User: The target is 50S ribosomal protein L30 from Candidatus Woesearchaeota.
Target sequence: MTNEDVIADIRKGLKTDKMLIGRRRCIKQLKLGKLSKLFLAANCPADALEDIKHYSSMDSVEVVQLDIKNDELGMLCKRQHNISMLGIQK
Starting antibody, heavy chain (HC) and light chain (LC) variable domains, each numbered sequentially from its first residue: VH: QVQLQQSRAELARPGASVKMSCKASGYNFRILDVQWVKQRPGQALEWIGYIIALGGYTKNNQKFKDKATLTADKSSSTAYMQLSSLTSDDSAVYYCARDLKGFDYWGQGTTLTVSS VL: DIVLTQSPAILSVTPGDSVSLSCRASQSVGKDLHWYQQRSHESPRLLITYASTLASGIPSRFSGNGSGTDFTLNINSVETEDFGMYFCQQDYDLEYTFGGGTKLEIK

Structure prediction before any mutation:
């Protein structure tokens, strides 16, 4: 689930202008059909998951469920805050 | 409390291989990069590569692609670097470091001497 | 590869002087530039992260500025413990590079 290829995608994406960090920005762009890929922390809130399920059924978005929690994902992204969700824009 | 303890100095002959270690404590070893850096006497720092123990992801400087192999053991919180086909150019101090927002904690260095 | 050029190579000063060390990148690295100090026979020590943020435990006489290609490390009122090597380092792309270093030595 969180393997070498997934980590590579996250690390490469963080160095581009296409990576979105955080639930609100990711869900906004998901609603607009502008995401190609979405990464979810293991403890992503249930109401966010419902939004993702709804809007991702309307568009071709790859959803990757991680096995690390939002504090660990924040550390992996080298941020000072928790991260529940990452998105890659089209 | 964050500590990176590196293995002892190594003396090796040309053509041999050496494997050095970097034992981490006081932080989440599994998630954060362990960086490796080379420094020959009186010379600048040279980036070798890093490993993230989670998933076994590595990234190497192209210069060291066939020279250095990076591995990690999550259960002992230890990163390893193996240097192969040693030459005198490999004589240097090798550092490991944690990378969070820059290399904020460094090991004490492992000196490798390659001589015939 | 992003090349970091540090100048001067050697800077000779008297304790109490204020100095600036330069690091120039061959292409923009945004603010993804860090500064390290290395005293003789010691491991490097992080001074400045992301161009201008002081690392934990570093005295306020150190400061950094710049973005893009031109970066400066400032040492206000050099102390005897500040003599040694200073390196800049970028982590903007997927491959990291260090500058060649500036030696800060006593005049």
């Amino acid at each position: 689930m969180t393997n070498e290829d997934v980590i590579a995608d996250i690390r490469k994406g963080l160095k581009t202008d296409k990576m979105l960090i955080g639930r609100r920005r990711c869900i906004k762009q998901l609603k607009l059909g502008k995401l190609s890929k979405l990464f979810l922390a293991a403890n992503c809130p249930a109401d966010a998951l419902e939004d993702i399920k709804h809007y991702s059924s309307m568009d071709s978005v790859e959803v990757v469920q991680l096995d690390i929690k939002n504090d660990e994902l924040g550390m992996l992204c080298k941020r000072q805050h928790n991260i529940s969700m990452l998105g890659i824009q089209k | 409390q964050v500590q990176l303890q590196q293995s002892r100095a190594e003396l090796a002959r040309p053509g041999a291989s050496v494997k050095m270690s970097c034992k981490a404590s006081g932080y989440n070893f599994r998630i954060l990069d362990v960086q490796w850096v080379k420094q020959r006497p009186g010379q600048a720092l040279e980036w070798i590569g890093y490993i993230i123990a989670l998933g076994g992801y590595t990234k190497n400087n192209q210069k060291f692609k066939d020279k250095a192999t990076l591995t990690a053991d999550k259960s002992s919180s230890t990163a390893y670097m193996q240097l192969s086909s040693l030459t005198s150019d490999d004589s240097a101090v090798y550092y490991c470091a944690r990378d969070l927002k820059g290399f904020d904690y460094w090991g004490q260095g492992t000196t490798l001497t390659v001589s015939s | 590869d992003i090349v970091l050029t540090q100048s001067p190579a050697i800077l000779s000063v008297t304790p109490g002087d204020s100095v600036s060390l330069s690091c120039r990148a061959s292409q923009s690295v945004g603010k993804d530039l860090h500064w390290y100090q290395q005293r003789s026979h010691e491991s490097p020590r992080l001074l400045i992260t992301y161009a201008s943020t002081l690392a934990s435990g570093i005295p306020s006489r150190f400061s950094g500025n710049g973005s893009g290609t031109d970066f400066t490390l400032n040492i206000n009122s050099v102390e005897t413990e500040d003599f040694g090597m200073y390196f800049c380092q970028q982590d903007y792309d997927l491959e990291y590079t260090f500058g060649g270093g500036t030696k800060l030595e006593i005049k």
Everything discussed here, structures and effects alike, is computed; no binding has been measured. The first candidate carries the change HC I31N in CDR-H1, a greasy side chain swapped for a polar one. How does it fare?

Reply: It is predicted to be strongly damaging, so the starting design remains the running best. HC Ile31 packs against the target's Glu72, Met75 and Leu76, along one helix. The model finds no confident placement for Asn31. A likely reason is that a polar side chain is a poor substitute on this largely greasy patch.

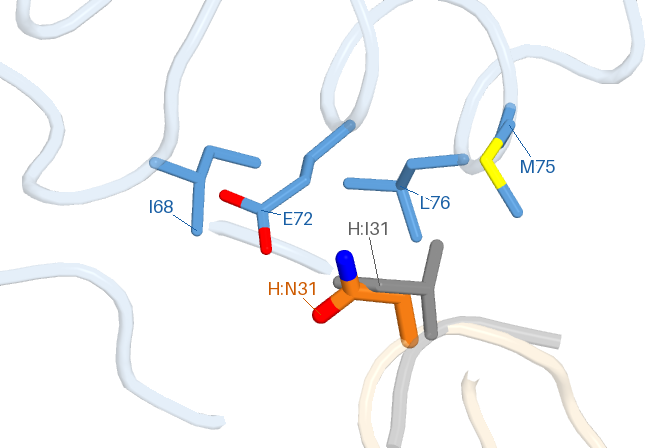
HC I31N laid onto the earlier design's pose, with the old side chain gray, the new one orange and the target's Ile68, Glu72, Met75 and Leu76 blue. In every panel, a dashed line is a polar contact in that particular model; the description keeps to bonds found in a majority of the models.

User: Next is HC G55L in CDR-H2, which puts a bulky side chain where there was none. What happens?

Reply: Computed binding goes down sharply, and the running best is unchanged. HC Gly55 sits lightly against the target's Thr2, Asn3, Glu4 and Ile7. Leu55 has no confident placement, so its contacts can't be described. Probably there is too little room here for the added bulk.

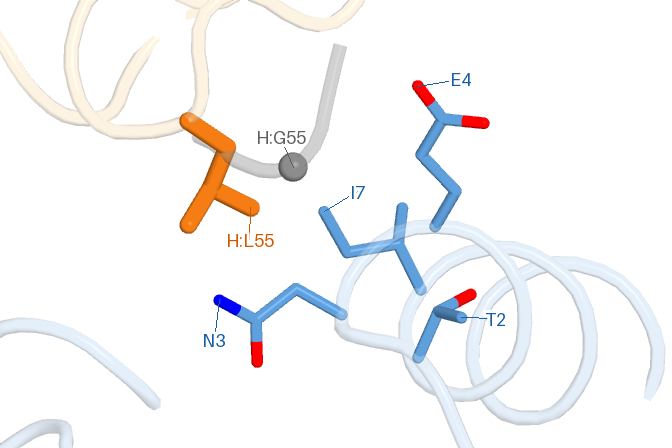
HC G55L beside the target's Thr2, Asn3, Glu4 and Ile7.

User: What about HC L100I in CDR-H3, one greasy residue for another?

Reply: The change is predicted to be tolerated, with no real gain, so it isn't carried forward. Leu100 makes only light contact with the target's Met75 and Lys78; Ile100 keeps just the touch on Lys78. Elsewhere, HC Tyr50 gains a hydrogen bond to the target's Arg11, while LC Asp32 loses its salt bridge with Lys15. Two similar side chains making so little contact may simply be interchangeable.

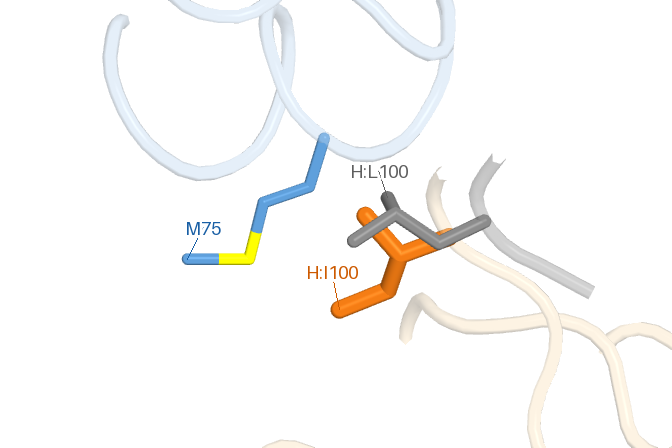
HC L100I near the target's Met75.

User: Back at HC position 31, suppose the change is I31G, which removes the side chain altogether.

Reply: The predicted effect is negative, and the starting design stays in place. The packing that Ile31 provides against Glu72, Met75 and Leu76 has no replacement, since glycine has no side chain to offer, and the model can't place Gly31 confidently. Lost greasy contact is the natural inference.

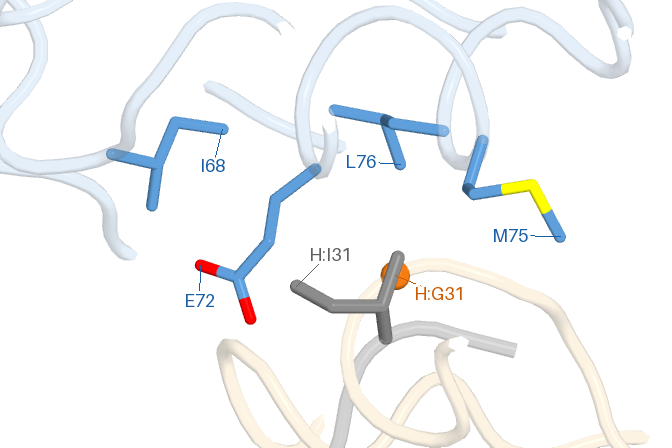
HC I31G beside the target's Ile68, Glu72, Met75 and Leu76.

User: HC D99G in CDR-H3 deletes a negative charge. Does that matter?

Reply: Surprisingly little: the candidate is predicted to be about level with the running best, and the change is not kept. Asp99 forms a salt bridge with the target's Lys78, which Gly99 only grazes. Several neighbors rearrange. HC Tyr50 gains a hydrogen bond to Arg11 and Ile52 reaches Ile7, whereas Ile31 loses Leu76 and Leu54 trades Thr2 and Ile68 for Asn3. The new contacts may offset the lost charge pair.

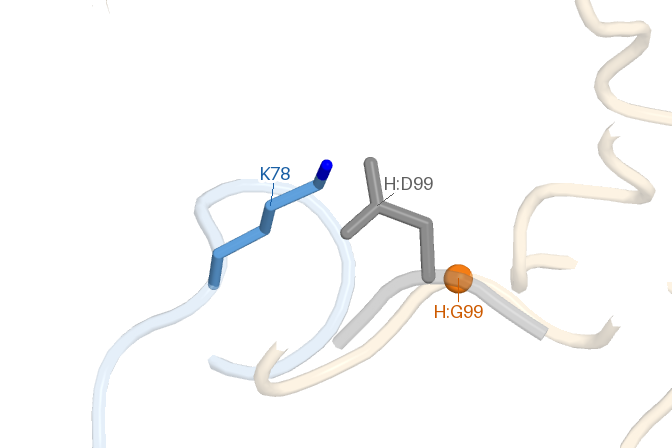
HC D99G near the target's Lys78.

User: And HC R30G in CDR-H1, which deletes a positive charge?

Reply: This one is predicted to be severely damaging, so it is dropped. Arg30 forms a salt bridge with the target's Glu72. Glycine can't form one, and Gly30 has no confident placement in the model. Losing an opposite charge facing Glu72 is the likely cost.

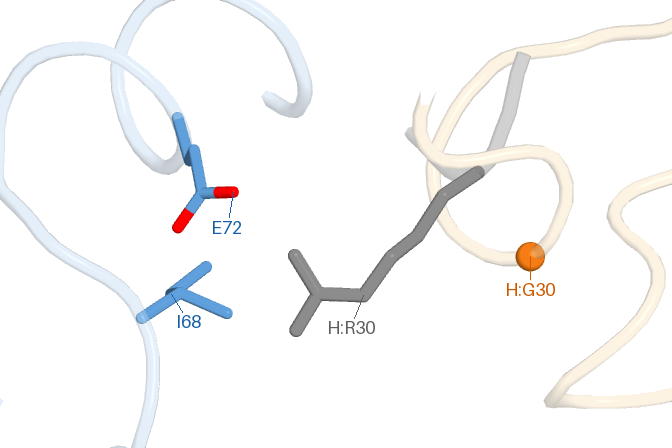
HC R30G near the target's Ile68 and Glu72.

User: Turning to the light chain, the next candidate has LC D93G in CDR-L3. What is the effect?

Reply: Computed binding goes up, and D93G joins the running best. Residue 93 itself explains little, as both Asp93 and Gly93 only brush the target's Lys15. Around it, LC Leu94 now packs on Lys15 as well as Lys12, HC Ile52 gains Arg11, and HC Gly55 gains a backbone-to-backbone hydrogen bond with Glu4. The salt bridge from LC Asp32 to Lys15 is lost. Perhaps glycine's flexibility lets the loop settle better.

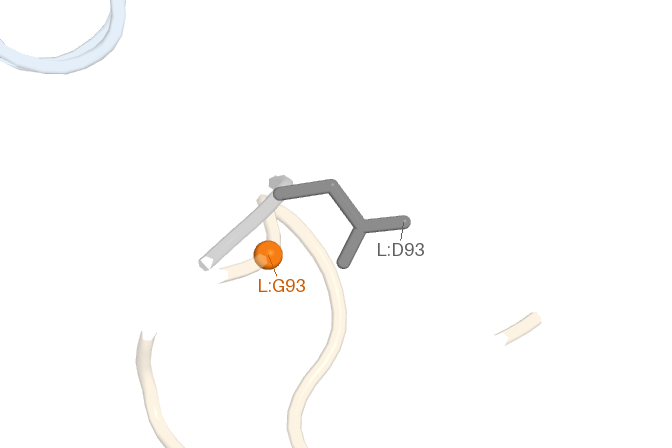
LC D93G, with no target residue close enough to be drawn.

User: On that new background, HC L54F in CDR-H2 offers a larger, aromatic side chain. Better or worse?

Reply: Worse, according to the prediction, so Leu54 stays. Leucine packs on the target's Thr2, Ile7 and Ile68. Phe54 keeps the two isoleucines and adds Asn3 and Asp67, but gives up Thr2. Meanwhile HC Ile52 swaps Arg11 for Ile7, and Gly55 loses its hydrogen bond with Glu4. The larger ring may find contacts of its own only by disturbing its neighbors.

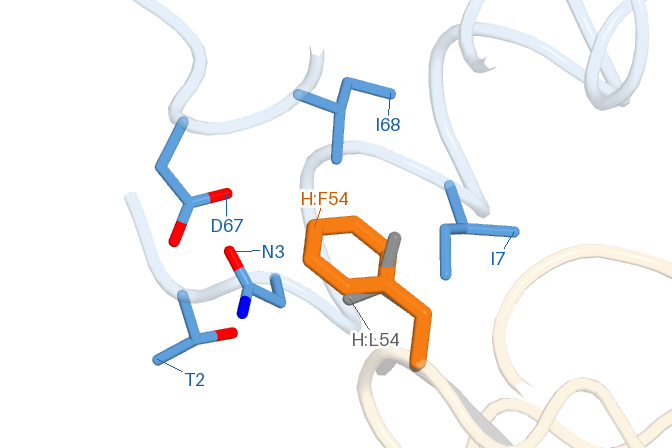
HC L54F among the target's Thr2, Asn3, Ile7, Asp67 and Ile68.

User: HC K101R in CDR-H3 keeps the positive charge but changes the side chain carrying it. What does that do?

Reply: The predicted effect is positive, and K101R is carried forward alongside LC D93G. Lys101 packs on the target's Gln80; Arg101 packs on both Gln80 and Lys78. Lys78 is also positive, so charge attraction can't be the explanation. Arginine's larger side chain, covering more of this loop, is a better guess.

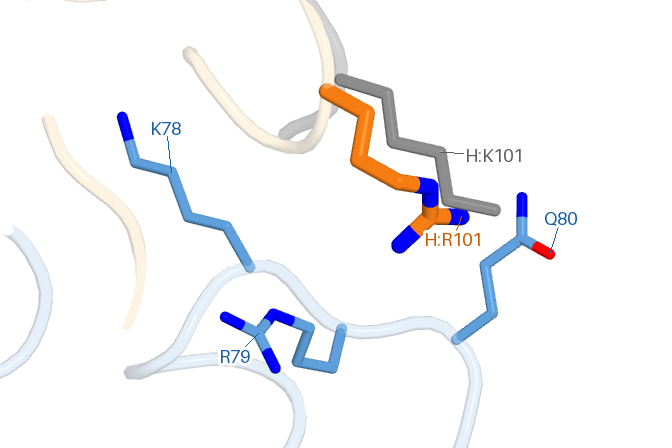
HC K101R beside the target's Lys78, Arg79 and Gln80.

User: How about LC Y92A in CDR-L3, which cuts a large aromatic side chain down to a small one?

Reply: It is predicted to be tolerated, roughly matching the running best, and is not adopted. The backbone of Tyr92 hydrogen-bonds to the target's Lys15; Ala92 only skims that lysine. HC Leu100 picks up packing on Met75. The aromatic ring appears to contribute little here, since the recorded bond comes from the backbone.

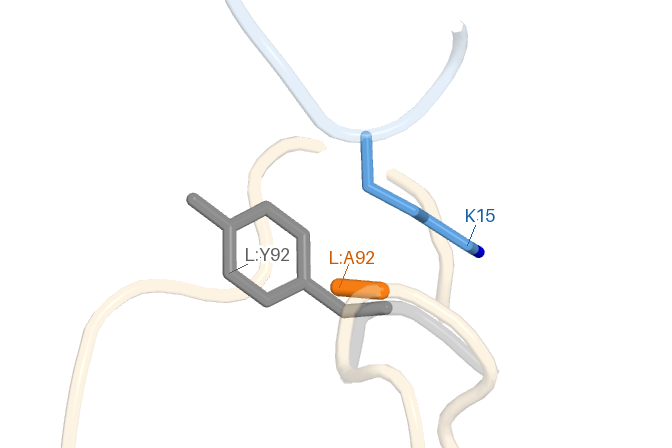
LC Y92A near the target's Lys15.

User: LC position 93 now holds glycine. What if the change is G93N?

Reply: Computed binding falls heavily, so Gly93 is kept. The contacts don't show why: Asn93 touches Lys15 as lightly as Gly93 does, and no other contact is seen to change. With Asp93 also predicted to be weaker than glycine, the position may simply disfavor a side chain, but that is a tentative reading.

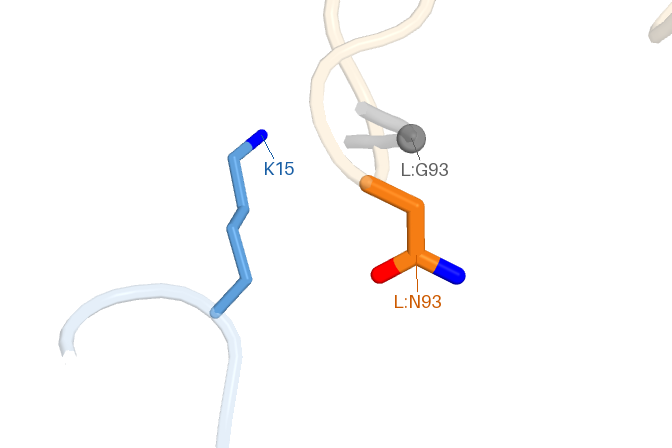
LC G93N near the target's Lys15.

User: HC I31L keeps position 31 greasy and the same size. Is that enough?

Reply: No, it is predicted to be highly damaging, and Ile31 remains. Leu31 still packs on Glu72 but loses Met75 and Leu76. Since size and greasiness hardly differ, the shape of isoleucine is probably what suits this patch.

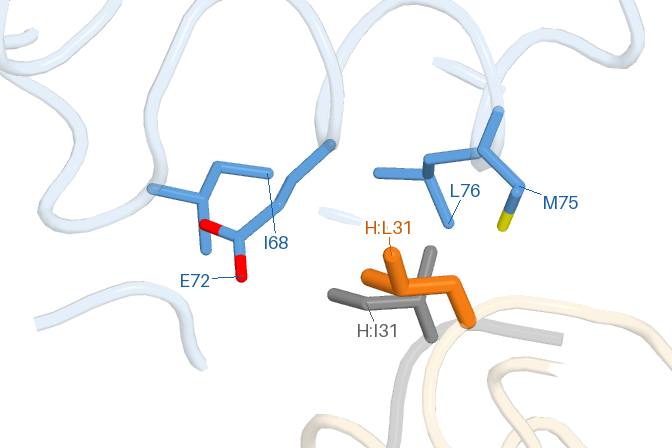
HC I31L beside the target's Ile68, Glu72, Met75 and Leu76.

User: LC Y50F in CDR-L2 removes only a hydroxyl group. Does the prediction move?

Reply: Barely; the candidate ranks level with the running best, which stays as it is. Tyr50 touches the target's Lys78 lightly, and Phe50 makes no steady contact. HC Gly55 also loses its backbone hydrogen bond with Glu4. So slight a contact probably had little to give.

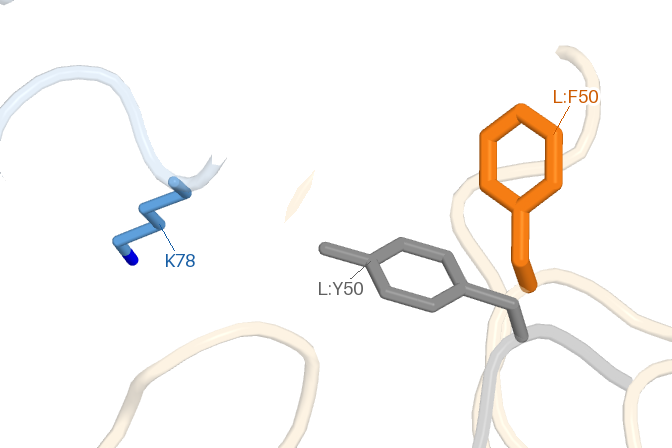
LC Y50F near the target's Lys78.

User: HC L100G in CDR-H3 strips position 100 of its side chain. What follows?

Reply: A large predicted loss, so the change is rejected. Leu100's contacts are light, and Gly100 still grazes Met75, yet the surroundings shift. HC Arg30 moves its salt bridge from Glu72 to Asp67, and Ile31 loses Met75 and Leu76. Arg101 gains packing on Met75 and a side-chain hydrogen bond to the backbone of Gln80, evidently without compensating. Glycine's flexibility may unsettle the loop.

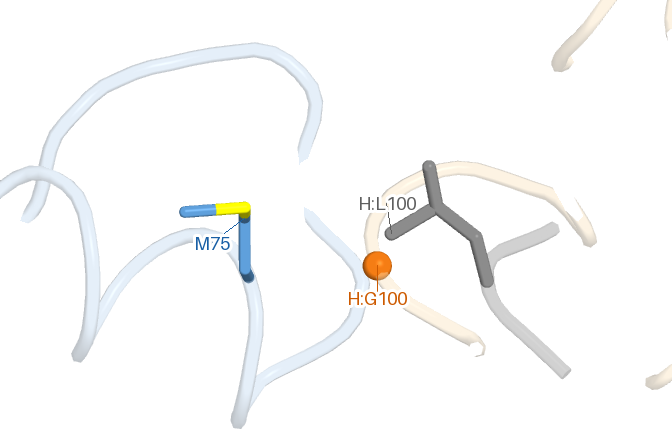
HC L100G near the target's Met75.

User: HC I52G in CDR-H2 also removes a greasy side chain. How does it do?

Reply: Very poorly in the prediction, and Ile52 stays. It packs on the target's Arg11 and Leu76, between two helices. Gly52 has no confident placement, and without a side chain it can't replace that packing, which is the likely reason.

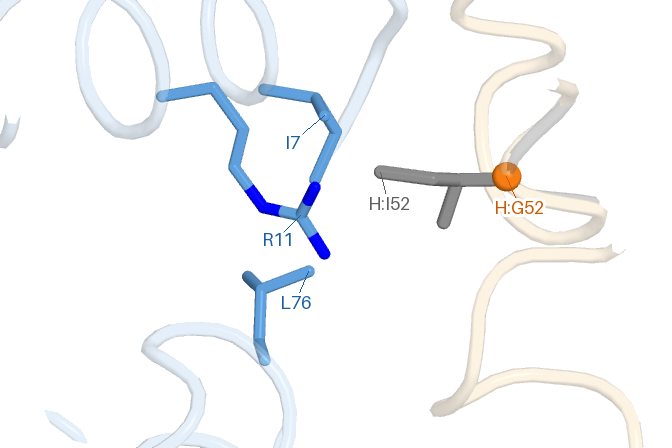
HC I52G laid onto the earlier design's pose, near the target's Ile7, Arg11 and Leu76.

User: HC L100N returns to position 100, this time with a polar residue. What is predicted?

Reply: The change is predicted to be advantageous, so it joins LC D93G and HC K101R in the running best. Asn100 makes no steady contact with the target, giving up Leu100's light touches on Met75 and Lys78. The gains lie nearby: HC Arg101's side chain hydrogen-bonds to the backbone of Lys78, and LC Asp91 forms a salt bridge with Lys78. Asparagine may help indirectly, by favoring a loop arrangement that allows both.

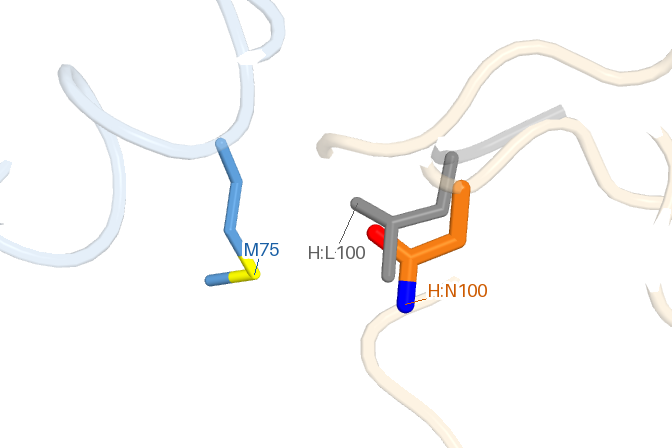
HC L100N near the target's Met75.

User: HC G56S in CDR-H2 adds a small polar side chain. Any effect?

Reply: Next to none; it is predicted to be neutral and isn't taken up. Gly56 and Ser56 both touch the target's Glu4 only lightly, though LC Leu94 loses its packing on Lys12. A small addition at the edge of the contact is apparently harmless.

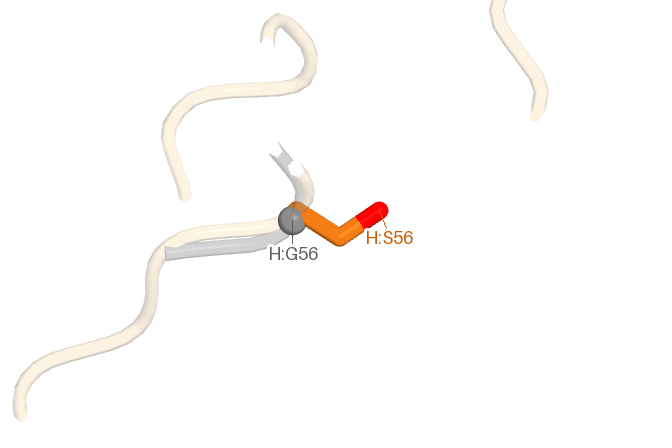
HC G56S, with no target residue close enough to be drawn.

User: HC D33E in CDR-H1 keeps the negative charge on a longer side chain. Does it hold up?

Reply: The predicted effect is negative, and Asp33 is retained. Glu33 keeps both salt bridges, to the target's Arg11 and Lys78, and also packs on Arg11, while HC Tyr50 gains a hydrogen bond to Arg11. But Ile52 loses Arg11, Gly55 loses its bond with Glu4, and LC Leu94 loses Lys12. The extra length may crowd its neighbors.

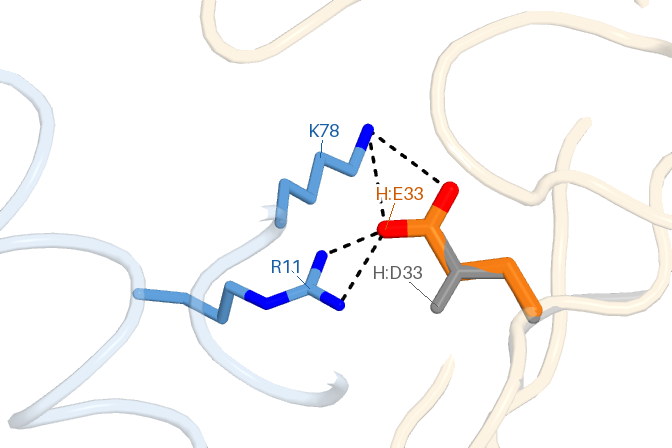
HC D33E beside the target's Arg11 and Lys78.

User: Which design is the overall best, then?

Reply: The one carrying LC D93G, HC K101R and HC L100N, predicted to be far better than the start.
Overall best, HC and LC: VH: QVQLQQSRAELARPGASVKMSCKASGYNFRILDVQWVKQRPGQALEWIGYIIALGGYTKNNQKFKDKATLTADKSSSTAYMQLSSLTSDDSAVYYCARDNRGFDYWGQGTTLTVSS VL: DIVLTQSPAILSVTPGDSVSLSCRASQSVGKDLHWYQQRSHESPRLLITYASTLASGIPSRFSGNGSGTDFTLNINSVETEDFGMYFCQQDYGLEYTFGGGTKLEIK

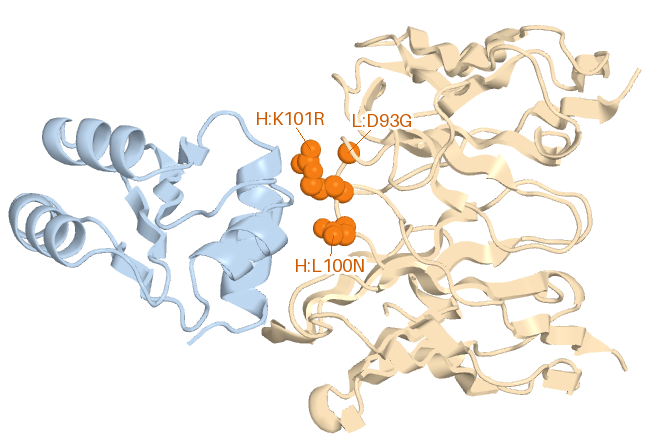
The whole final complex, target pale blue and binder pale orange, with the changed side chains as orange spheres.

User: What does this target want from a binder?

Reply: The predictions favor a greasy center with charges placed around it. HC Ile31 and Ile52 carry much of the interface: isoleucine beats asparagine, glycine and leucine at 31, and glycine fails at 52. Leucine is favored over phenylalanine at HC 54, and bulk is best avoided at HC 55.

The target's charges call for partners. Arg30 is favored opposite Glu72, and Asp33, rather than the longer glutamate, opposite Arg11 and Lys78. Not every salt bridge matters equally, as losing Asp99's is predicted to cost little. Arginine is preferred to lysine at HC 101, beside Lys78 and Gln80.

Some positions work without much direct contact. At HC 100, asparagine is favored, leucine and isoleucine are about equal, and glycine is to be avoided. At LC 93, glycine outranks aspartate and asparagine, for reasons the contacts leave open. LC 50, LC 92 and HC 56 tolerate the single changes tried, so they look like lower priorities.